# Fitting an antibody to the surface of mdt-20

The antibody Fv studied here covers a helical surface rich in lysine and arginine, along with neighbouring strands and loops, on Mediator of RNA polymerase II transcription subunit 20 (mdt-20) from Caenorhabditis briggsae.

Target sequence: MGVSWVFEAEQTAKSVERILEGIGAELMGQFQVDVIPYNPATPSTDYATNIVMHHSKCPQSTFSICPKTDFRVSPKAVCDRGFDLILGKLAGGLVIDNAGKIEINGNEYNIHSDWTVRVGTATQGTTVKGVVVEVEYDPTVIIVQCREMMAEFIKQVFNKYHETQPEIFKITEKPERYSTLDTMWQYLQIAAKLRKKT

Starting design: VH: EVQLVQSGAEVKKPGATVKISCKVSGYTFTDYYMNWVQQAPGKGLEWMGWVDPEDGETDVAEKFQGRVTITADTSTDTAYMELSSLRSEDTAVYYCATDLDYWGSYFDYWGQGTTVTVSS VL: DIQMTQSPSSLSASVGDRVTITCKASQSISSYVDWYQQKPGKAPKLLIYAASSLQSGVPSRFSGSGSGTDFTFTISSLQPEDIATYYCQQSYSTPYTFGGGTKVEIK

Here is the predicted structure of the unmutated complex.
Amino acid sequence: MGVSWVFEAEQTAKSVERILEGIGAELMGQFQVDVIPYNPATPSTDYATNIVMHHSKCPQSTFSICPKTDFRVSPKAVCDRGFDLILGKLAGGLVIDNAGKIEINGNEYNIHSDWTVRVGTATQGTTVKGVVVEVEYDPTVIIVQCREMMAEFIKQVFNKYHETQPEIFKITEKPERYSTLDTMWQYLQIAAKLRKKT
Amino acid sequence: EVQLVQSGAEVKKPGATVKISCKVSGYTFTDYYMNWVQQAPGKGLEWMGWVDPEDGETDVAEKFQGRVTITADTSTDTAYMELSSLRSEDTAVYYCATDLDYWGSYFDYWGQGTTVTVSS
Amino acid sequence: DIQMTQSPSSLSASVGDRVTITCKASQSISSYVDWYQQKPGKAPKLLIYAASSLQSGVPSRFSGSGSGTDFTFTISSLQPEDIATYYCQQSYSTPYTFGGGTKVEIK
Repeated sequence: MGVSWVFEAEQTAKSVERILEGIGAELMGQFQVDVIPYNPATPSTDYATNIVMHHSKCPQSTFSICPKTDFRVSPKAVCDRGFDLILGKLAGGLVIDNAGKIEINGNEYNIHSDWTVRVGTATQGTTVKGVVVEVEYDPTVIIVQCREMMAEFIKQVFNKYHETQPEIFKITEKPERYSTLDTMWQYLQIAAKLRKKT
Repeated sequence: EVQLVQSGAEVKKPGATVKISCKVSGYTFTDYYMNWVQQAPGKGLEWMGWVDPEDGETDVAEKFQGRVTITADTSTDTAYMELSSLRSEDTAVYYCATDLDYWGSYFDYWGQGTTVTVSS
Repeated sequence: DIQMTQSPSSLSASVGDRVTITCKASQSISSYVDWYQQKPGKAPKLLIYAASSLQSGVPSRFSGSGSGTDFTFTISSLQPEDIATYYCQQSYSTPYTFGGGTKVEIK
């Protein structure tokens, strides 16, 4: 797993895929990301919304974030899939909000072995909320080694989106190694914005 | 401590324009939408729209389309709501409000309100 | 647009009474309902979010329930400081819309 830059695209998923095919990207299969809110079951001053997420490229993992104002102070965990069963049994604790769930479904492409690009359509129920693109540079987990190269890749391929770096890239106190939780934070931020749109 | 501090009360004539400021402190301004809410005298609350301070994207309720401009200045951490072609029914208190829960769209922080009076 | 029909528009009750206010959404909105208290001359104050979650610092006599289209806000034992107008709001989709408000007074 490498460093990812996730962004909302203004084009349709088909348009983005046409761009990728035009530069010789190879279709590798499908991917899915789920963003699932769980709310406190009873009124309390001590509980907050828990966002439970899955990425199809990490099929053994459940990601959980209680989002605060910034990533560093947000409680977060990577668990095995047994966590999903525990959530289902927490009567009186947390309640799944199925109506608030954002699902991102689409296709994964490879470019020159080093680049993986995932293009997905985000939906809430039956409503299309937008198009999400994840650009992953596979060879490193060190942000400073690749962030300028990733911006240039995005500029060359899409001719936009490269000027707004993910928040996670700007945090100077970020741990040395990039992790899948950093990718999931980006998906959380985008899903939260998309949910608030008409 | 989170604070939303609005500009002071205004008295305007019909046809004029008003621009209300909302200065933010205590959180990262670019991370959350800023919302504006109108409350006419003796009336309920009405959502006007939001701005995303990060990129300037807005959504404005249809009732206010064409007359309202909602903006953000990230150099001063200040949001603005500008209402043009003022009418007597625009006499109201105007609030800025935000949610600091990424997933929520409820308003847990409000400005103190700005009274705009439109009279001839 | 999603309409929020709030009732009653006003009520009068005695200290210690149980007060119930309802909101009905024009379509299913899951639990995306919030409740605000507004005292004269003040900004609204969030009391309940996500239909039933109590905001930090809000007394436990305030509660909310409901899902789908029908929502209830309850003050279990009315206190003198609870004189205010209360609003529901749907936060499901833009434009976010408020109920018409319920003015609560002491007899």

All structures and binding effects are computed, not measured. Numbering is sequential along each chain. Each round mutates the template, meaning the best design so far.

## Round 1: heavy-chain T98R/D101Y

Is binding gained or reduced with T98R/D101Y in CDR-H3?

Prediction: Slightly reduced, so the template stays.

Position 98 has no stable target contact as either residue. At 101, aspartate grazes target T49 and K196, while tyrosine grazes A192, K193 and K196. Heavy-chain W103 and G104 lose backbone hydrogen bonds to target R195 and K196, which may outweigh gains elsewhere.

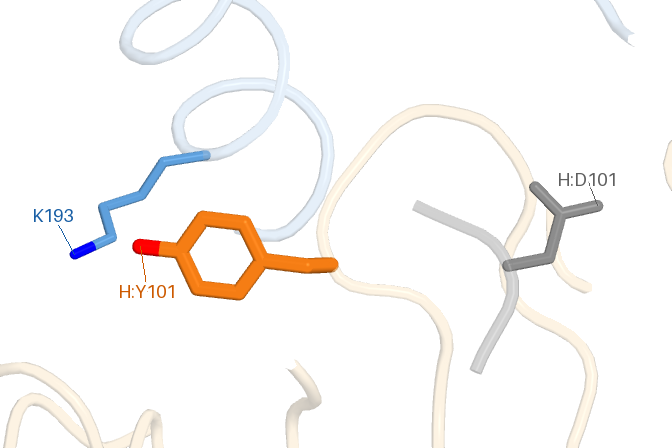
Heavy-chain D101Y near target K193, with the old binder laid onto the new pose, the old side chain gray, the new orange and the target blue. In every panel, a dashed line is a polar contact in that particular model; some don't hold up in repeat predictions, and the text doesn't count them.

## Round 2: heavy-chain Y33E/E57Y/S105E, light-chain S52V/L54A

Does this variant bind better, worse or the same as the template?

Prediction: About the same, and it is not kept.

Heavy-chain E33 adds a salt bridge to target K196, and E105 turns a hydrogen bond with R195 into a salt bridge. Heavy-chain Y57 trades its bridge to target K197 for packing, and D99 loses its bridge to K196. In CDR-L2, glancing contacts become backbone hydrogen bonds with target S44. Gains and losses may cancel.

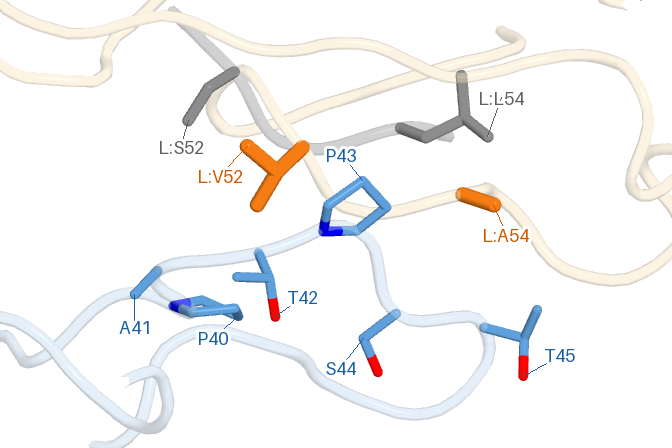
Light-chain S52V/L54A beside target P40 through T45.

## Round 3: heavy-chain L100E/D101Y

Would you estimate that L100E/D101Y strengthens, weakens or preserves binding?

Prediction: Weakens, by this estimate. The template stays.

In the template's CDR-H3, L100 has no lasting contact and D101 only brushes the target. The variant cannot be placed reliably, so contacts cannot explain the loss.

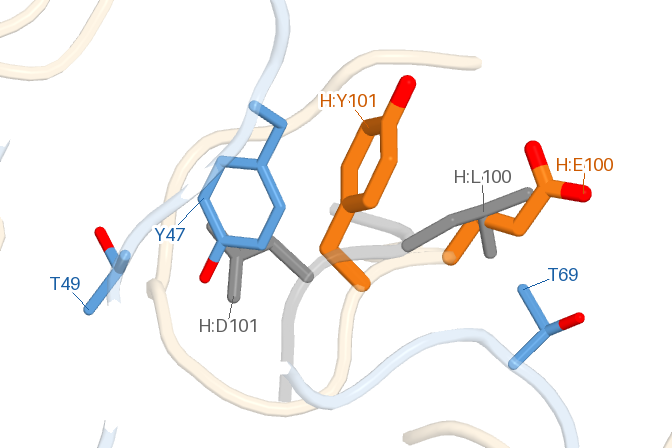
Heavy-chain L100E/D101Y with target Y47, T49 and T69.

## Round 4: heavy-chain D101Y, light-chain S93D

Is binding gained or reduced with this pair?

Prediction: Probably reduced, and neither mutation is kept.

Heavy-chain 101 remains peripheral, now skimming target P67 and K196. Light-chain 93, in CDR-L3, goes from no stable contact to brushing target K197. Such faint contacts offer no clear explanation.

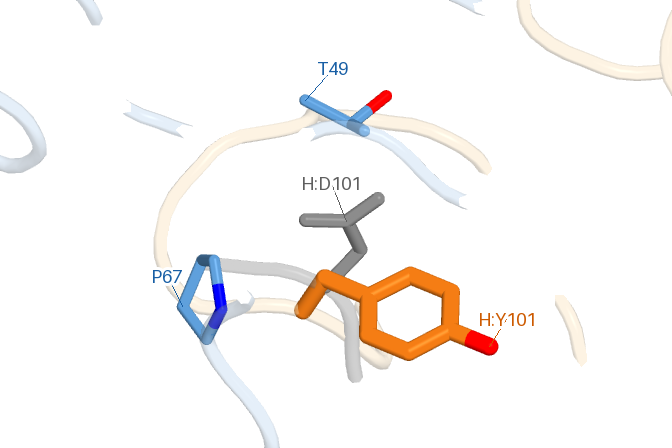
Heavy-chain D101Y with target T49 and P67.

## Round 5: heavy-chain E54R/T98R/D101Y/S105D, light-chain S93E

Is this variant better, worse or the same for binding?

Prediction: Far better. It becomes the template.

In CDR-H3, S105 hydrogen-bonds to target R195, whereas D105 forms salt bridges with R195 and K196. In CDR-H2, E54R gives up a bridge to target K193. Heavy-chain R98 and Y101 and light-chain E93 make little or no contact.

An acid beside adjacent basic residues is a plausible source of the gain, but the pose shifts and no mutation is tested alone.

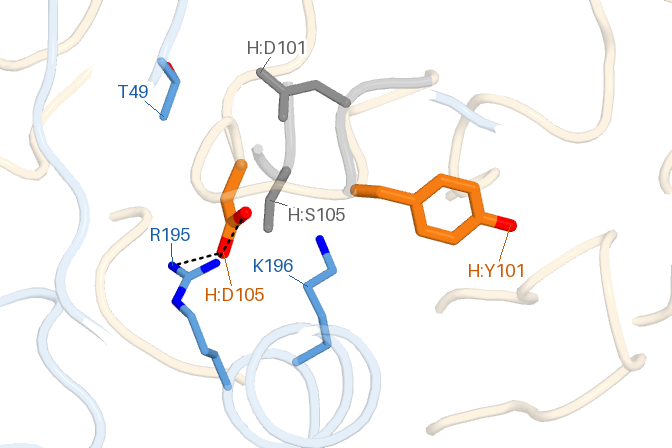
Heavy-chain D101Y/S105D with target T49, R195 and K196.

## Round 6: heavy-chain G104S/Y106W

Does G104S/Y106W strengthen, weaken or preserve binding?

Prediction: Preserves it, by this estimate. The template stays.

Neither CDR-H3 position holds the target steadily beforehand. Now W106 rests against target Y47, and S104 grazes Y47 and T49. Heavy-chain D31 lets go of target T69, possibly offsetting the new aromatic packing.

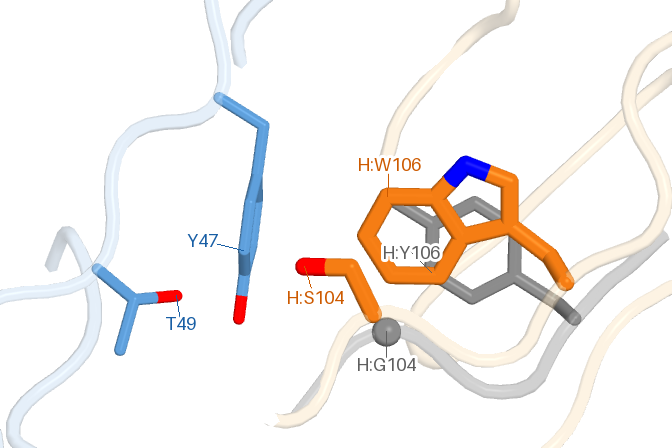
Heavy-chain G104S/Y106W with target Y47 and T49.

## Round 7: heavy-chain G104S, light-chain E93D

Is binding gained or reduced with these mutations?

Prediction: Neither; it is essentially unchanged, and the template stays.

Light-chain E93 only brushes target T127, while the shorter D93 forms a salt bridge with K129. Heavy-chain 104 makes no lasting contact either way. The bridge may add little because pairing charges costs them some contact with water.

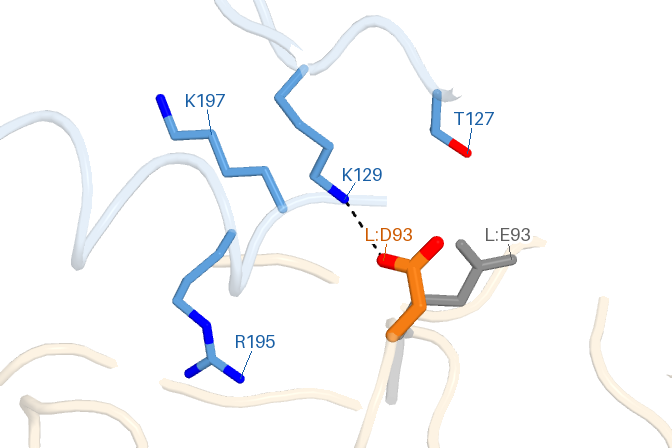
Light-chain E93D with target T127, K129, R195 and K197.

## Round 8: heavy-chain G104S/Y109P

Does G104S/Y109P bind better, worse or the same as the template?

Prediction: About the same, so it is set aside.

Serine gives CDR-H3 position 104 a hydroxyl that hydrogen-bonds to target T49, while position 109 remains without stable contact. Heavy-chain R54 comes close to target K193, and repulsion between them may cancel any benefit.

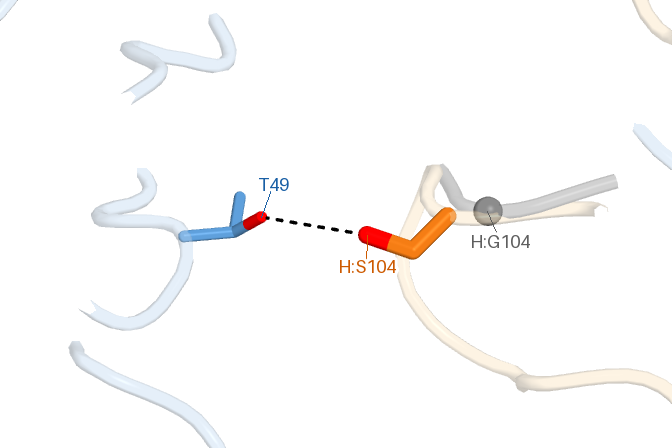
Heavy-chain G104S with target T49.

## Round 9: heavy-chain V60Y/Y101P

What is your estimate: does V60Y/Y101P strengthen, weaken or preserve binding?

Prediction: Weakens. The template stays.

Framework position 60 has no steady contact as either residue, and CDR-H3 position 101 moves from grazing target A192 to grazing K196. Although heavy-chain R54 gains a bridge to target E167, heavy-chain Y33 and W103 lose packing against target K193 and L188 respectively. Proline may constrain this version of the loop unfavorably, but its effect is not isolated.

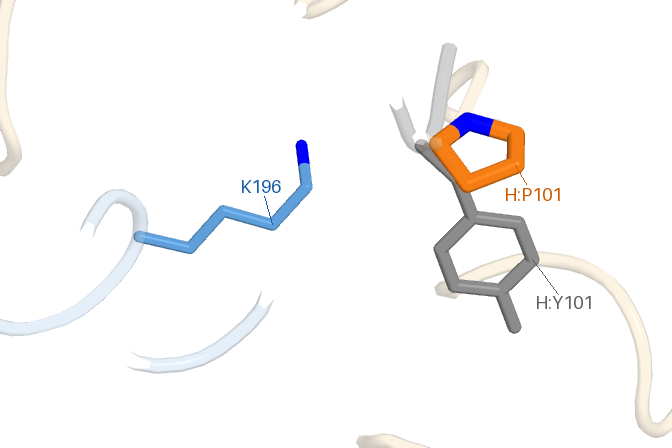
Heavy-chain Y101P with target K196.

## Round 10: heavy-chain L100R/Y106W/Y109P, light-chain E93D

Is binding gained or reduced with this combination?

Prediction: Gained. It becomes the template.

In CDR-H3, L100 merely brushes target K196. The longer, polar R100 lies against target Y47 and hydrogen-bonds to its backbone and to T49, while its own backbone bonds to K196. Heavy-chain W106 also meets target Y47, heavy-chain P109 makes no stable contact, and light-chain D93 bridges to target K129.

The last three mutations each appear in neutral rounds alongside G104S, suggesting that L100R or the combination matters.

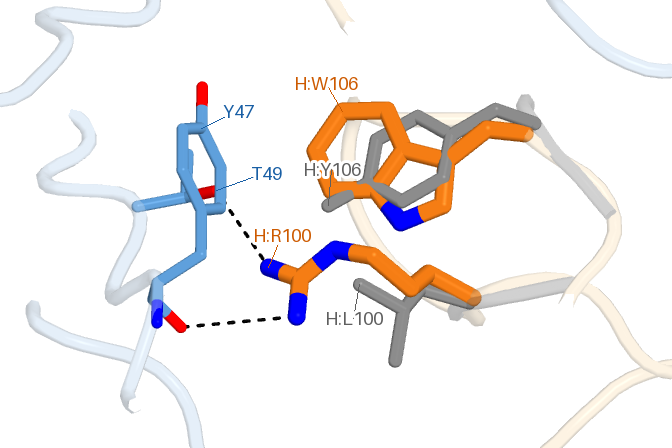
Heavy-chain L100R/Y106W with target Y47 and T49.

## Round 11: heavy-chain Y102F/W103I

Is Y102F/W103I better, worse or the same for binding?

Prediction: Far worse. The template stays.

In CDR-H3, W103 nestles among target V35, P37, I51, G100, L188, A191, A192 and R195, and hydrogen-bonds to the G100 backbone. The smaller I103 meets only target P37, Y47 and T49. Heavy-chain F102 still packs but, lacking a hydroxyl, loses hydrogen bonds to target Q189 and the K68 backbone. Vacating the largely hydrophobic pocket probably hurts, though both mutations may contribute.

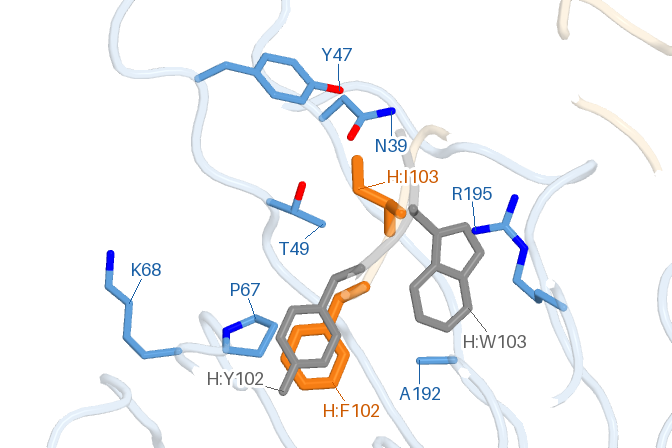
Heavy-chain Y102F/W103I with target residues including Y47, T49, P67, K68, A192 and R195.

## Round 12: light-chain Y32K

Would you expect Y32K to strengthen, weaken or preserve binding?

Prediction: Weakens, by this estimate. Tyrosine stays.

In CDR-L1, Y32 both lies against target D97 and hydrogen-bonds to it. Lysine substitutes a salt bridge, and heavy-chain Y33 and D52 lose packing against target K193. This single mutation suggests that a complementary charge does not make up for the ring's fit.

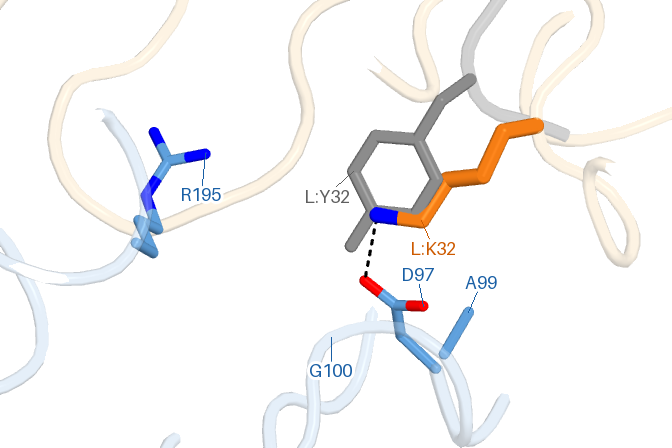
Light-chain Y32K with target D97, A99, G100 and R195.

## Round 13: heavy-chain V60Y/Y101P/G104S

Is binding gained or reduced with V60Y/Y101P/G104S?

Prediction: Slightly gained. This becomes the template.

Framework position 60 still has no steady contact, and CDR-H3 positions 101 and 104 only skim the target before and after. Heavy-chain D59 gains packing against target K197 and T198, while heavy-chain R100 loses its hold on target Y47 and T49.

These contacts do not clearly explain the gain. The contrast with round 9 suggests that V60Y/Y101P depends on the surrounding sequence.

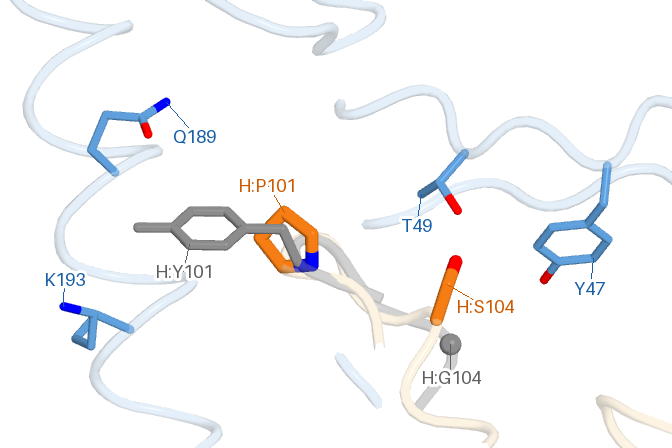
Heavy-chain Y101P/G104S with target Y47, T49, Q189 and K193.

## Round 14: heavy-chain P101Y

Does P101Y bind better, worse or the same as the template?

Prediction: About the same, so proline stays.

Proline grazes target A192 and K196, whereas tyrosine rests against A192 and K193. Heavy-chain D31 loses its hydrogen bond to target T69. This CDR-H3 position appears to tolerate either residue here, so proline alone is unlikely to explain round 13.

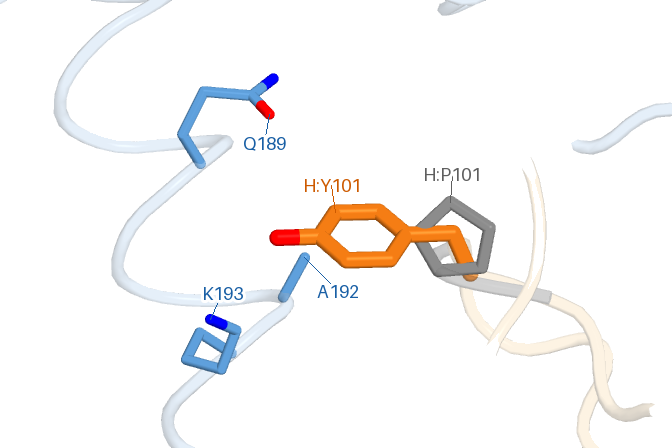
Heavy-chain P101Y with target Q189, A192 and K193.

## The resulting design

The round 13 design is the best overall, with predicted binding far better than the start and a confidently modelled interface. It carries heavy-chain E54R/V60Y/T98R/L100R/D101P/G104S/S105D/Y106W/Y109P and light-chain S93D.

Final design: VH: EVQLVQSGAEVKKPGATVKISCKVSGYTFTDYYMNWVQQAPGKGLEWMGWVDPRDGETDYAEKFQGRVTITADTSTDTAYMELSSLRSEDTAVYYCARDRPYWSDWFDPWGQGTTVTVSS VL: DIQMTQSPSSLSASVGDRVTITCKASQSISSYVDWYQQKPGKAPKLLIYAASSLQSGVPSRFSGSGSGTDFTFTISSLQPEDIATYYCQQSYDTPYTFGGGTKVEIK

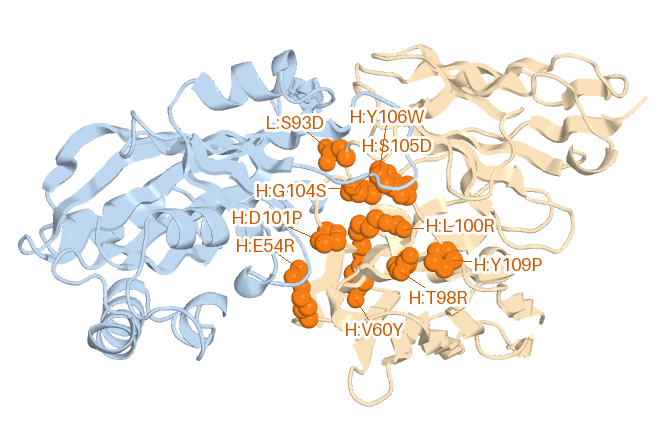
The whole final complex, with the target pale blue, the binder pale orange and side chains that differ from the start as orange spheres.

## What this target wants from a binder

The predictions favor aromatic anchors. Heavy-chain W103 fills the pocket between target V35, P37, I51 and the helix bearing A192, while heavy-chain Y102 offers a ring to target P67 and a hydroxyl to Q189. Light-chain Y32 provides packing and a hydrogen bond at target D97.

They also favor acids around the basic surface: heavy-chain D105 at target R195 and K196, heavy-chain D99 at K196, and heavy-chain D52, D55 and E57 at K193. Light-chain D93 at target K129 and heavy-chain W106 at target Y47 fit well, although neither shows an independent benefit. Heavy-chain 101 accepts proline or tyrosine in the final setting.

The predictions argue against shrinking heavy-chain W103 while removing the Y102 hydroxyl, exchanging light-chain Y32 for lysine, or introducing heavy-chain L100E/D101Y into the starting loop. They favor keeping the aromatic anchors intact and judging each added salt bridge by what the rest of the interface gives up.